User: How does this minibinder sit on its target, ATP synthase subunit delta from Thermoactinomycetaceae?

Target sequence: MSQSIVAKRYAKALFQIALEKNRLDEVEQEWQGVVEALGHHPELAGWLAHPRVAAEEKKALLGKLFANHSDLTQNLLFLLIERRREDVIEAVGAEYKKLANESKGVAEAEVITARALTEEEEKELIAVFQKQIGKTLVVKNRVDSDLLGGVTVKIGDRLYDGSLAGKLERFRKQLTSSRAG

Starting binder: PSLFDLLLENEDADEEVQVLMLKFMIVMYGEERRRRRDGDNEDSRERYRELIREYKRRFDKYGIRFEDFVAQ

A model of the two together, with the target as the first chain:
Amino acid sequence: MSQSIVAKRYAKALFQIALEKNRLDEVEQEWQGVVEALGHHPELAGWLAHPRVAAEEKKALLGKLFANHSDLTQNLLFLLIERRREDVIEAVGAEYKKLANESKGVAEAEVITARALTEEEEKELIAVFQKQIGKTLVVKNRVDSDLLGGVTVKIGDRLYDGSLAGKLERFRKQLTSSRAG
Amino acid sequence: PSLFDLLLENEDADEEVQVLMLKFMIVMYGEERRRRRDGDNEDSRERYRELIREYKRRFDKYGIRFEDFVAQ
Repeated sequence: MSQSIVAKRYAKALFQIALEKNRLDEVEQEWQGVVEALGHHPELAGWLAHPRVAAEEKKALLGKLFANHSDLTQNLLFLLIERRREDVIEAVGAEYKKLANESKGVAEAEVITARALTEEEEKELIAVFQKQIGKTLVVKNRVDSDLLGGVTVKIGDRLYDGSLAGKLERFRKQLTSSRAG
Repeated sequence: PSLFDLLLENEDADEEVQVLMLKFMIVMYGEERRRRRDGDNEDSRERYRELIREYKRRFDKYGIRFEDFVAQ
């Protein structure tokens, strides 16, 4: 099974347990802390991947490093070690965050425009999407001077195309195509 | 290999079933850790029975007989 699929399955399992226990934000923060610690200590990441280091040694160190983390976070970390899937820890975090954002009605959006959005234009775009699809966008504006006009909003694989000059109410028409991207 | 292993390695298997299997593995692993740390006592046995009952109910929703997992 590919690393991407493995990460998605583990992340969804962790997410569902955390949701059931009403600990979504706690688990997200804890897992991000693990990913950041491994990023700051590449020797630790290499050691975790080393085939000659026993699983019990890996679990003992991670248990000490993350002793203040919940049992849920620690349990999945140790299970990944037992199944020799330490290499998906970062990807699990990314997939978990995606699921958590979806559950909160939040979506990260890349907003591609010919000119930088003003603060007011960004607020209007967020309000339109909140009203039309029930999602609160976290906007990252990217300027593409080759864009012929209007605005393109990319949320995951979906593209929404429209013109801010044509008024935000025109976003009501759903213009979606995963193949346009 | 256990039923869990077979389902987790099958890329064509139902995603919802695979996720439910992983959830079960995570919670059972956590109970095993707690038992090793705190000892095997009536509280740990009661938690184990409750987990088994809960996940048997969830697997039943997918038409999966839980007895295939009890043999593990």

Model: The structures and binding effects here, however plausible, are computed rather than measured. The binder's second helix lies across a largely helical surface. Binder V19, L22 and I26 cover a stretch from target R9 to I17 and L76, while binder Y29 and R33 meet the region around target N75 and F78. Salt bridges join binder D5 to target R83, binder E15 to target R9 and K12, and binder K23 and R58 to target E20. This design is the first reference, and all edits are to the binder.

User: Does E11->D + K23->L + M25->Q retain, exceed or fall short of the reference's binding?

Model: It is predicted to fall far short. L23 still touches target Q16 and I17 but loses lysine's hydrogen bond and salt bridge. Q25 trades nonpolar contact with target L79 and R83 for a hydrogen bond to R83. D11 lets go of target M1, and binder E15 loses its bridge to target R9.

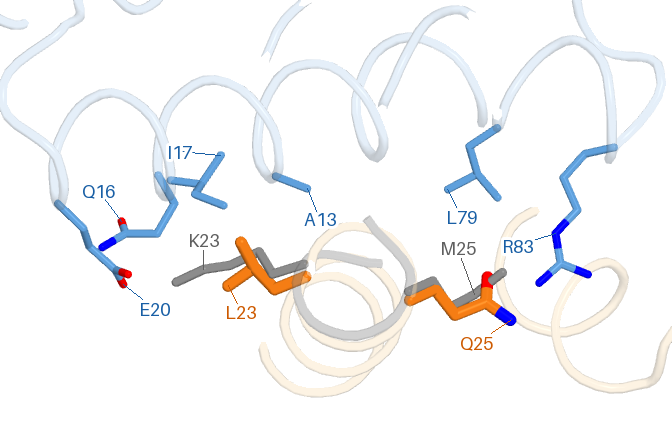
K23->L and M25->Q near target Q16, I17, E20, L79 and R83, with old side chains gray, new ones orange and target residues blue. Only one of the repeated predictions is pictured each time, with dashes for its possible hydrogen bonds; only those that persist from model to model count as bonds in the text.

User: Does E15->V + I26->T + R34->S + R37->K compromise binding?

Model: Yes, severely by prediction, and no reliable pose emerges. Valine cannot keep E15's salt bridges, and threonine puts a hydroxyl where I26 meets nonpolar target I17 and L76. Either could matter more than replacing the arginines, which hardly engage the target.

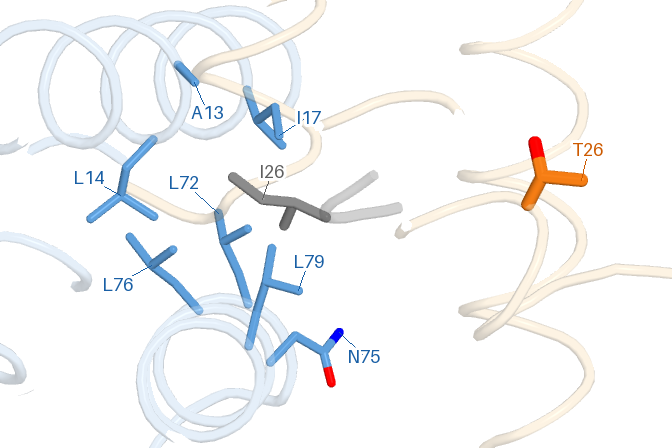
I26->T, laid onto the earlier pose, among target I17, L72, L76 and L79.

User: Should D5->E + V19->Q + Y29->V + R33->Q bind worse than the reference?

Model: Yes, it is expected to bind worse. V29 loses tyrosine's hydrogen bond to target K59. Q33 picks up that partner but abandons target Q74 and N75. Q19 hydrogen-bonds to the target backbone, and E5 keeps the bridge to target R83. The new bonds apparently do not repay the losses, which include binder E15's hold on target R9.

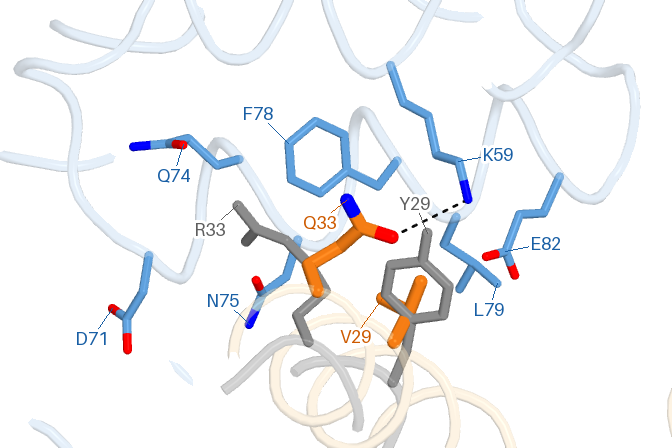
Y29->V and R33->Q beside target K59, Q74, N75 and F78.

User: What is your estimate: does L8->V + E9->K + V27->I strengthen, weaken or preserve binding?

Model: It preserves binding, by this estimate, so the reference stays. Binder positions 8 and 9 only graze target M1 in this pose, leaving little to lose. I27 rests more fully against target I17, with no evident net gain.

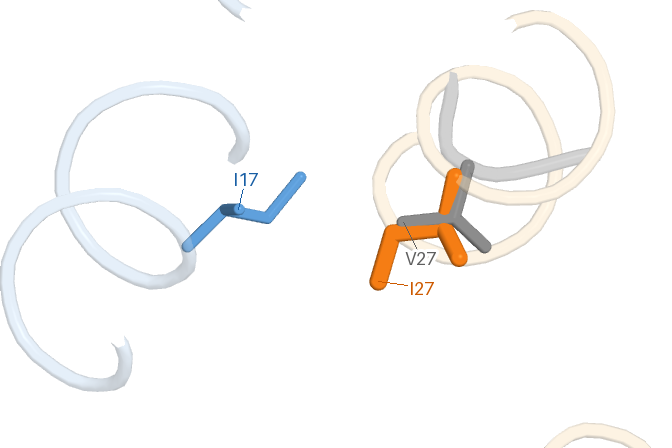
V27->I beside target I17.

User: Is the interaction likely to be reinforced by L22->I + M25->L + R37->K?

Model: No, the prediction leaves it as is. I22 keeps target R9 and Y10 and adds A13, while L25 keeps target L79 but leaves R83. Both stay hydrophobic, which may explain the tolerance. K37 gives up only a faint contact with target D71.

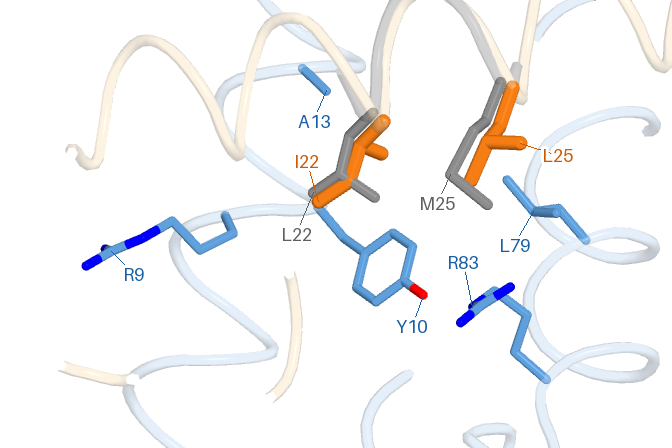
L22->I and M25->L near target R9, Y10, A13, L79 and R83.

User: Is N10->D + E15->D + V27->L + Y48->L an improvement or a regression?

Model: A predicted improvement, and it becomes the reference. D15 keeps the bridges to target R9 and K12 with a shorter side chain. The backbones of binder L7 and D10 now hydrogen-bond to target R9, though binder Q18 stops doing so, and binder S2 bonds to target R83. L27 leans on target I17, while L48 stays off the interface. A better fit around the arginine may help, but no edit is isolated.

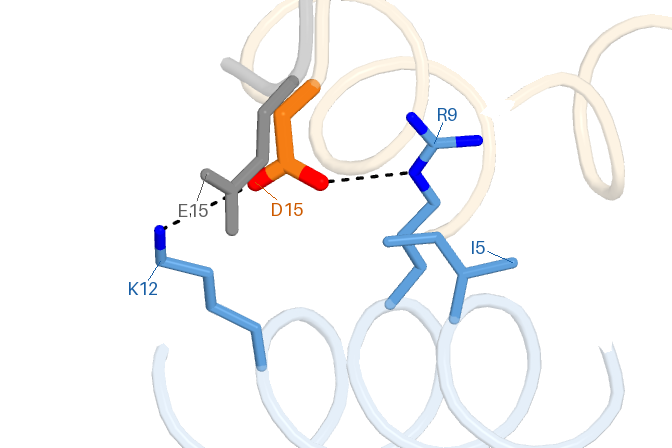
E15->D beside target I5, R9 and K12.

User: Does S2->H + L8->F + E9->D retain, exceed or fall short of this reference's binding?

Model: It falls short in the prediction. In this reference, binder L8 nestles against target V6, R9 and Y10, and binder E9 bridges to target R85. F8 and the shorter D9 keep only glancing contacts, and H2 loses the bond to target R83. Positions that were peripheral at the start now seem to matter.

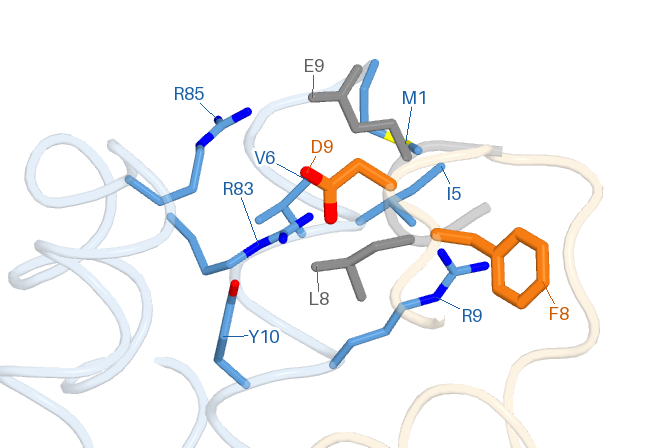
L8->F and E9->D near target V6, R9, Y10 and R85.

User: Does Q18->V + L22->A + K23->M compromise binding?

Model: No, it is a predicted improvement and the new reference. M23 gives up lysine's polar bonds but still lies along target A13, Q16 and I17. V18 stays against target R9, and A22 makes only light contact. Binder F4 gains target Y10, and binder I26 gains target A13, so the smaller alanine may let its neighbors settle closer. The earlier variant with leucine at 23 fared badly, so hydrophobicity there is no guarantee.

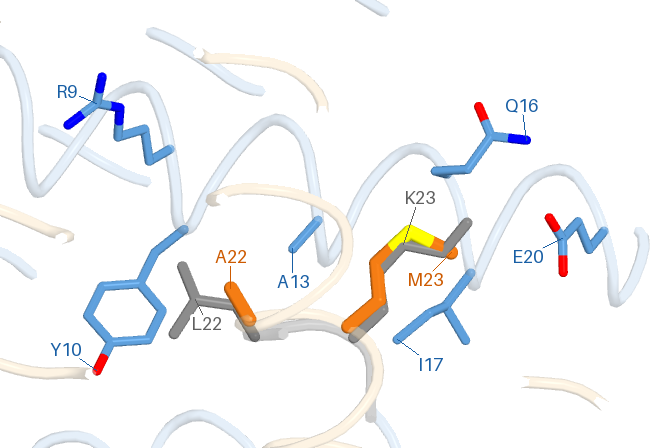
K23->M and L22->A near target Y10, A13, Q16, I17 and E20.

User: Should D5->E + A22->F + I26->R + Y29->T bind worse than the reference?

Model: Yes, far worse by prediction, with no trustworthy pose. R26 would bring charge into the nonpolar patch at target I17 and L76. F22 could crowd target Y10 and A13, and T29 is probably too short to reach target K59.

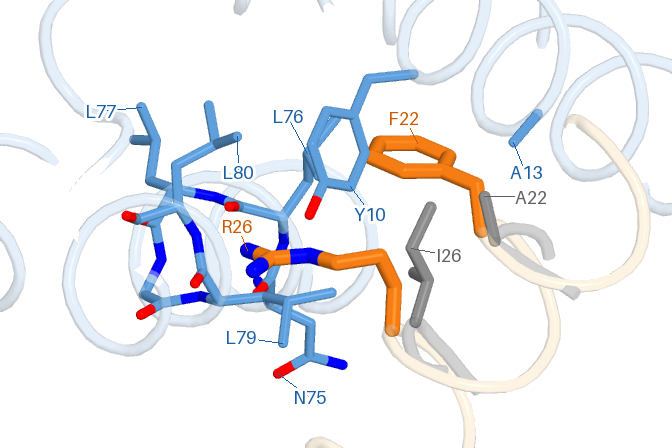
I26->R and A22->F, laid onto the earlier pose, near target Y10, A13, L76 and L79.

User: Would you estimate that D5->L + M23->R + Y29->F + R33->M strengthens, weakens or preserves binding?

Model: It weakens binding sharply, by this estimate, and the pose is uncertain. L5, F29 and M33 remove the groups that bond to target R83, K59, Q74 and N75. R23 restores a positive charge, which the starting lysine also carried, so the stripped polar groups are the likelier cause.

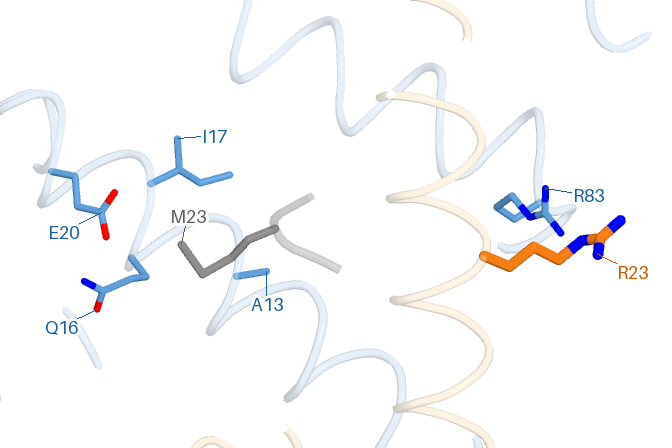
M23->R, laid onto the earlier pose, near target Q16, I17 and E20.

User: Is the interaction likely to be reinforced by F4->D + D10->E + L27->D + R33->S?

Model: No, the prediction has it undermined. Short S33 loses arginine's contacts with target Q74, N75 and F78. D4 and D27 replace hydrophobic contacts at target Y10 and I17, which charged groups probably suit poorly. E10 keeps the backbone bond to target R9.

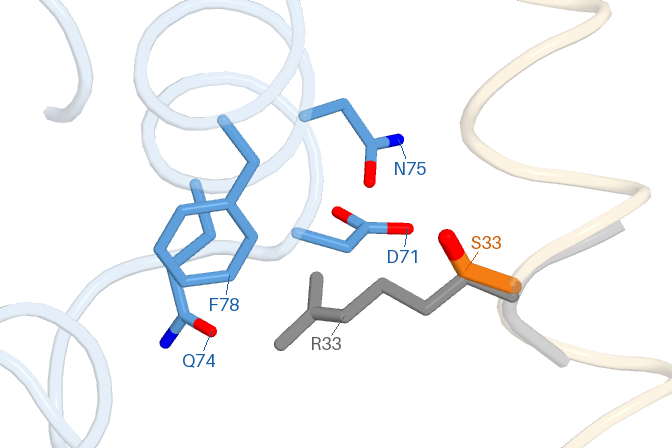
R33->S near target Q74, N75 and F78.

User: Is D5->E + V19->D + A22->I + R33->N an improvement or a regression?

Model: A large predicted regression, without a dependable pose. D19 would put a carboxylate where valine covers target A13, and N33 lacks arginine's reach. Isoleucine at 22 was tolerated in the starting background, so it is a less obvious suspect.

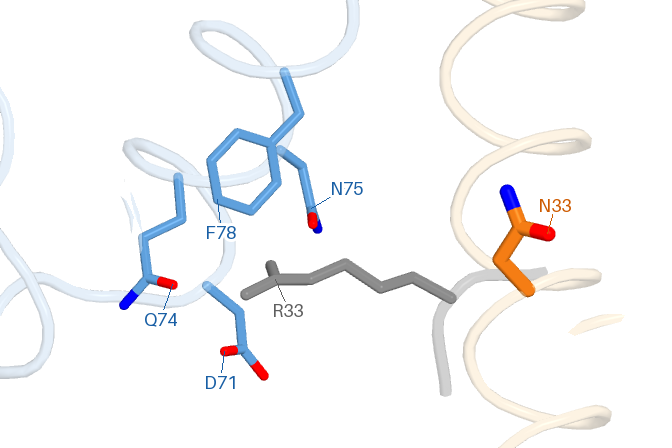
R33->N, laid onto the earlier pose, near target Q74, N75 and F78.

User: Does S2->T + M28->L + D38->E retain, exceed or fall short of the reference's binding?

Model: It is predicted to retain it, and the reference stands. T2, which also has a hydroxyl, keeps the hydrogen bond to target R83. Binder positions 28 and 38 have no lasting contact with the target before or after.

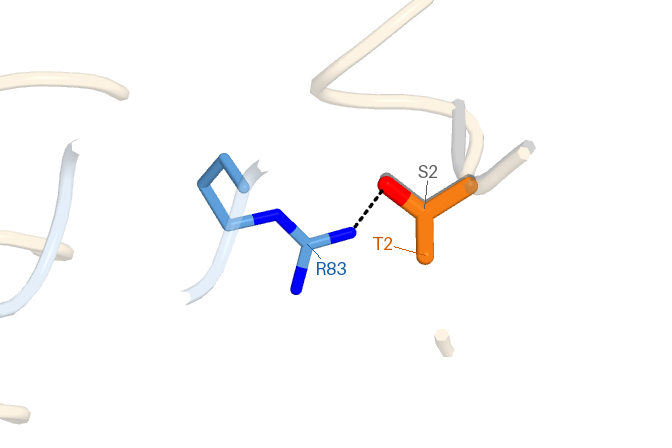
S2->T beside target R83.

User: Does D10->L + A13->V + A22->N + I26->F compromise binding?

Model: Yes, heavily in the prediction. Yet F26 reaches further, adding target L14, L72, N75 and L79, and binder L10, V13 and N22 all hydrogen-bond to target R9. Meanwhile binder S2, F4 and E9 lose contacts. The ring may displace the binder, or asparagine may be costly to bury, but the contacts alone do not explain so large a drop.

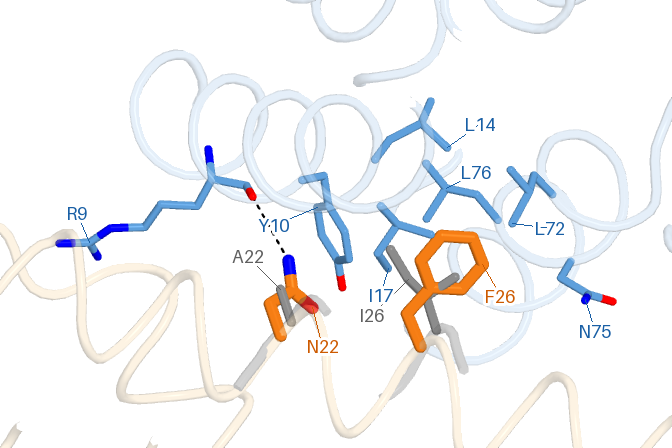
I26->F and A22->N among target R9, Y10, L14, I17, L72 and L76.

User: Should L27->K + R33->T + R58->N bind worse than the reference?

Model: Yes, it is modelled as worse. K27 keeps target I17 and takes over the bridge to target E20 that N58 loses. T33 only brushes target N75, so the loss of arginine's hydrogen bonds is a plausible cause.

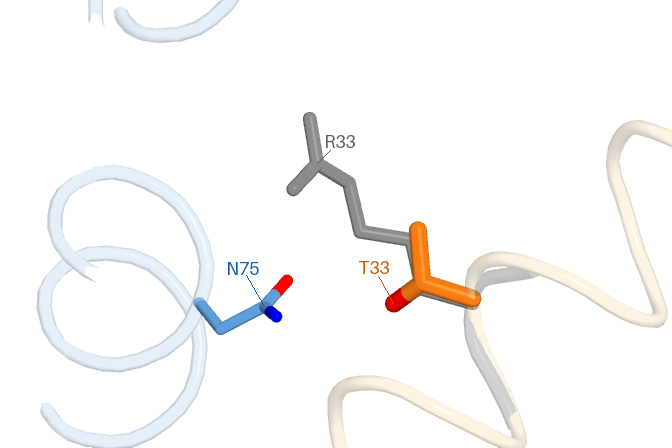
R33->T beside target N75, with the old binder laid onto the new pose.

User: By your estimate, does D5->E + L6->R + D10->N + E11->P strengthen, weaken or preserve binding?

Model: It preserves binding, by this estimate, and is not carried forward. E5 still bridges to target R83, and N10 keeps the backbone bond to target R9, which needs no particular side chain. R6 stays clear of the target, and P11 loosens contact with target I5. This suggests D5->E did not drive the earlier declines.

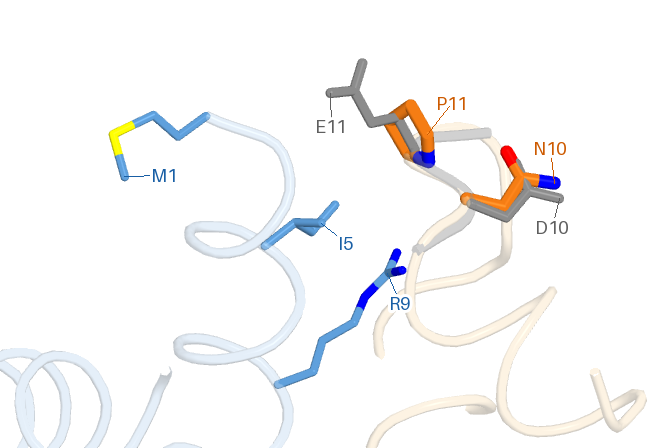
D10->N and E11->P near target M1, I5 and R9.

User: Is the interaction likely to be reinforced by L8->R + E9->N + R34->N?

Model: No, it is predicted to be badly undermined. R8 loses leucine's hold on target R9 and Y10, perhaps repelled by nearby arginines. Neutral N9 loses the bridge to target R85, and binder S2 and D5 lose their bonds to target R83. N34 sheds only a marginal contact.

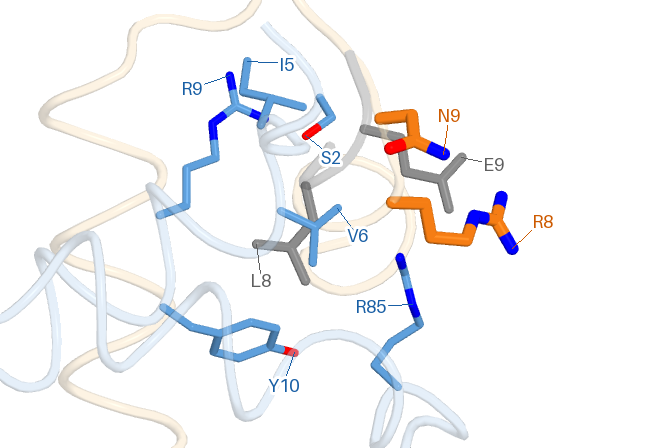
L8->R and E9->N near target V6, R9, Y10 and R85.

User: Is F4->E + V18->Q + V19->T an improvement or a regression?

Model: A predicted regression. E4 leaves target Y10 and bridges to target R83, while binder D5 loses that same bridge. Q18 still touches target R9, but T19 and the backbone of binder L7 no longer do. Exchanging nonpolar contact for a relocated salt bridge seems a poor trade.

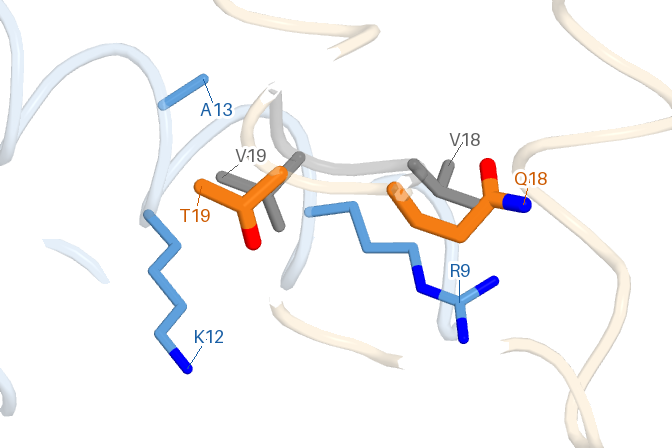
V19->T and V18->Q beside target R9, K12 and A13.

User: Which design comes out best, and what does this target want?

Model: The best predicted binder carries N10->D + E15->D + Q18->V + L22->A + K23->M + V27->L + Y48->L, and its modelled interface is confident.

Final binder: PSLFDLLLEDEDADDEVVVLMAMFMILMYGEERRRRRDGDNEDSRERLRELIREYKRRFDKYGIRFEDFVAQ

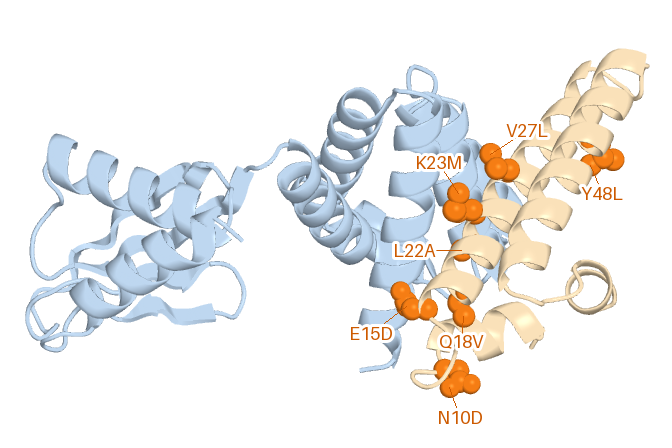
The final complex, with the target pale blue, the binder pale orange and side chains that differ from the start as orange spheres.

The predictions favor a hydrophobic center with polar anchors around it, though grouped edits make each preference an inference. Binder V19, M23, I26 and L27 cover the region around target A13, I17 and L76, with alanine at 22 in the best design. Binder F4 and L8 supply nonpolar contact with target Y10.

Target R9 is a hub, held by backbone hydrogen bonds from the binder's first helix and loop and by an acid at binder 15. Acids at binder 5 and 9 suit target R83 and R85. Further along, the predictions favor binder Y29, whose hydroxyl can reach target K59, and the long binder R33, which bonds to target Q74 and N75.

Avoid polar residues at binder 19, acids at 4, and bulkier or charged residues at 8. Keep I26, Y29 and R33, since every variant replacing any of them is predicted to bind worse.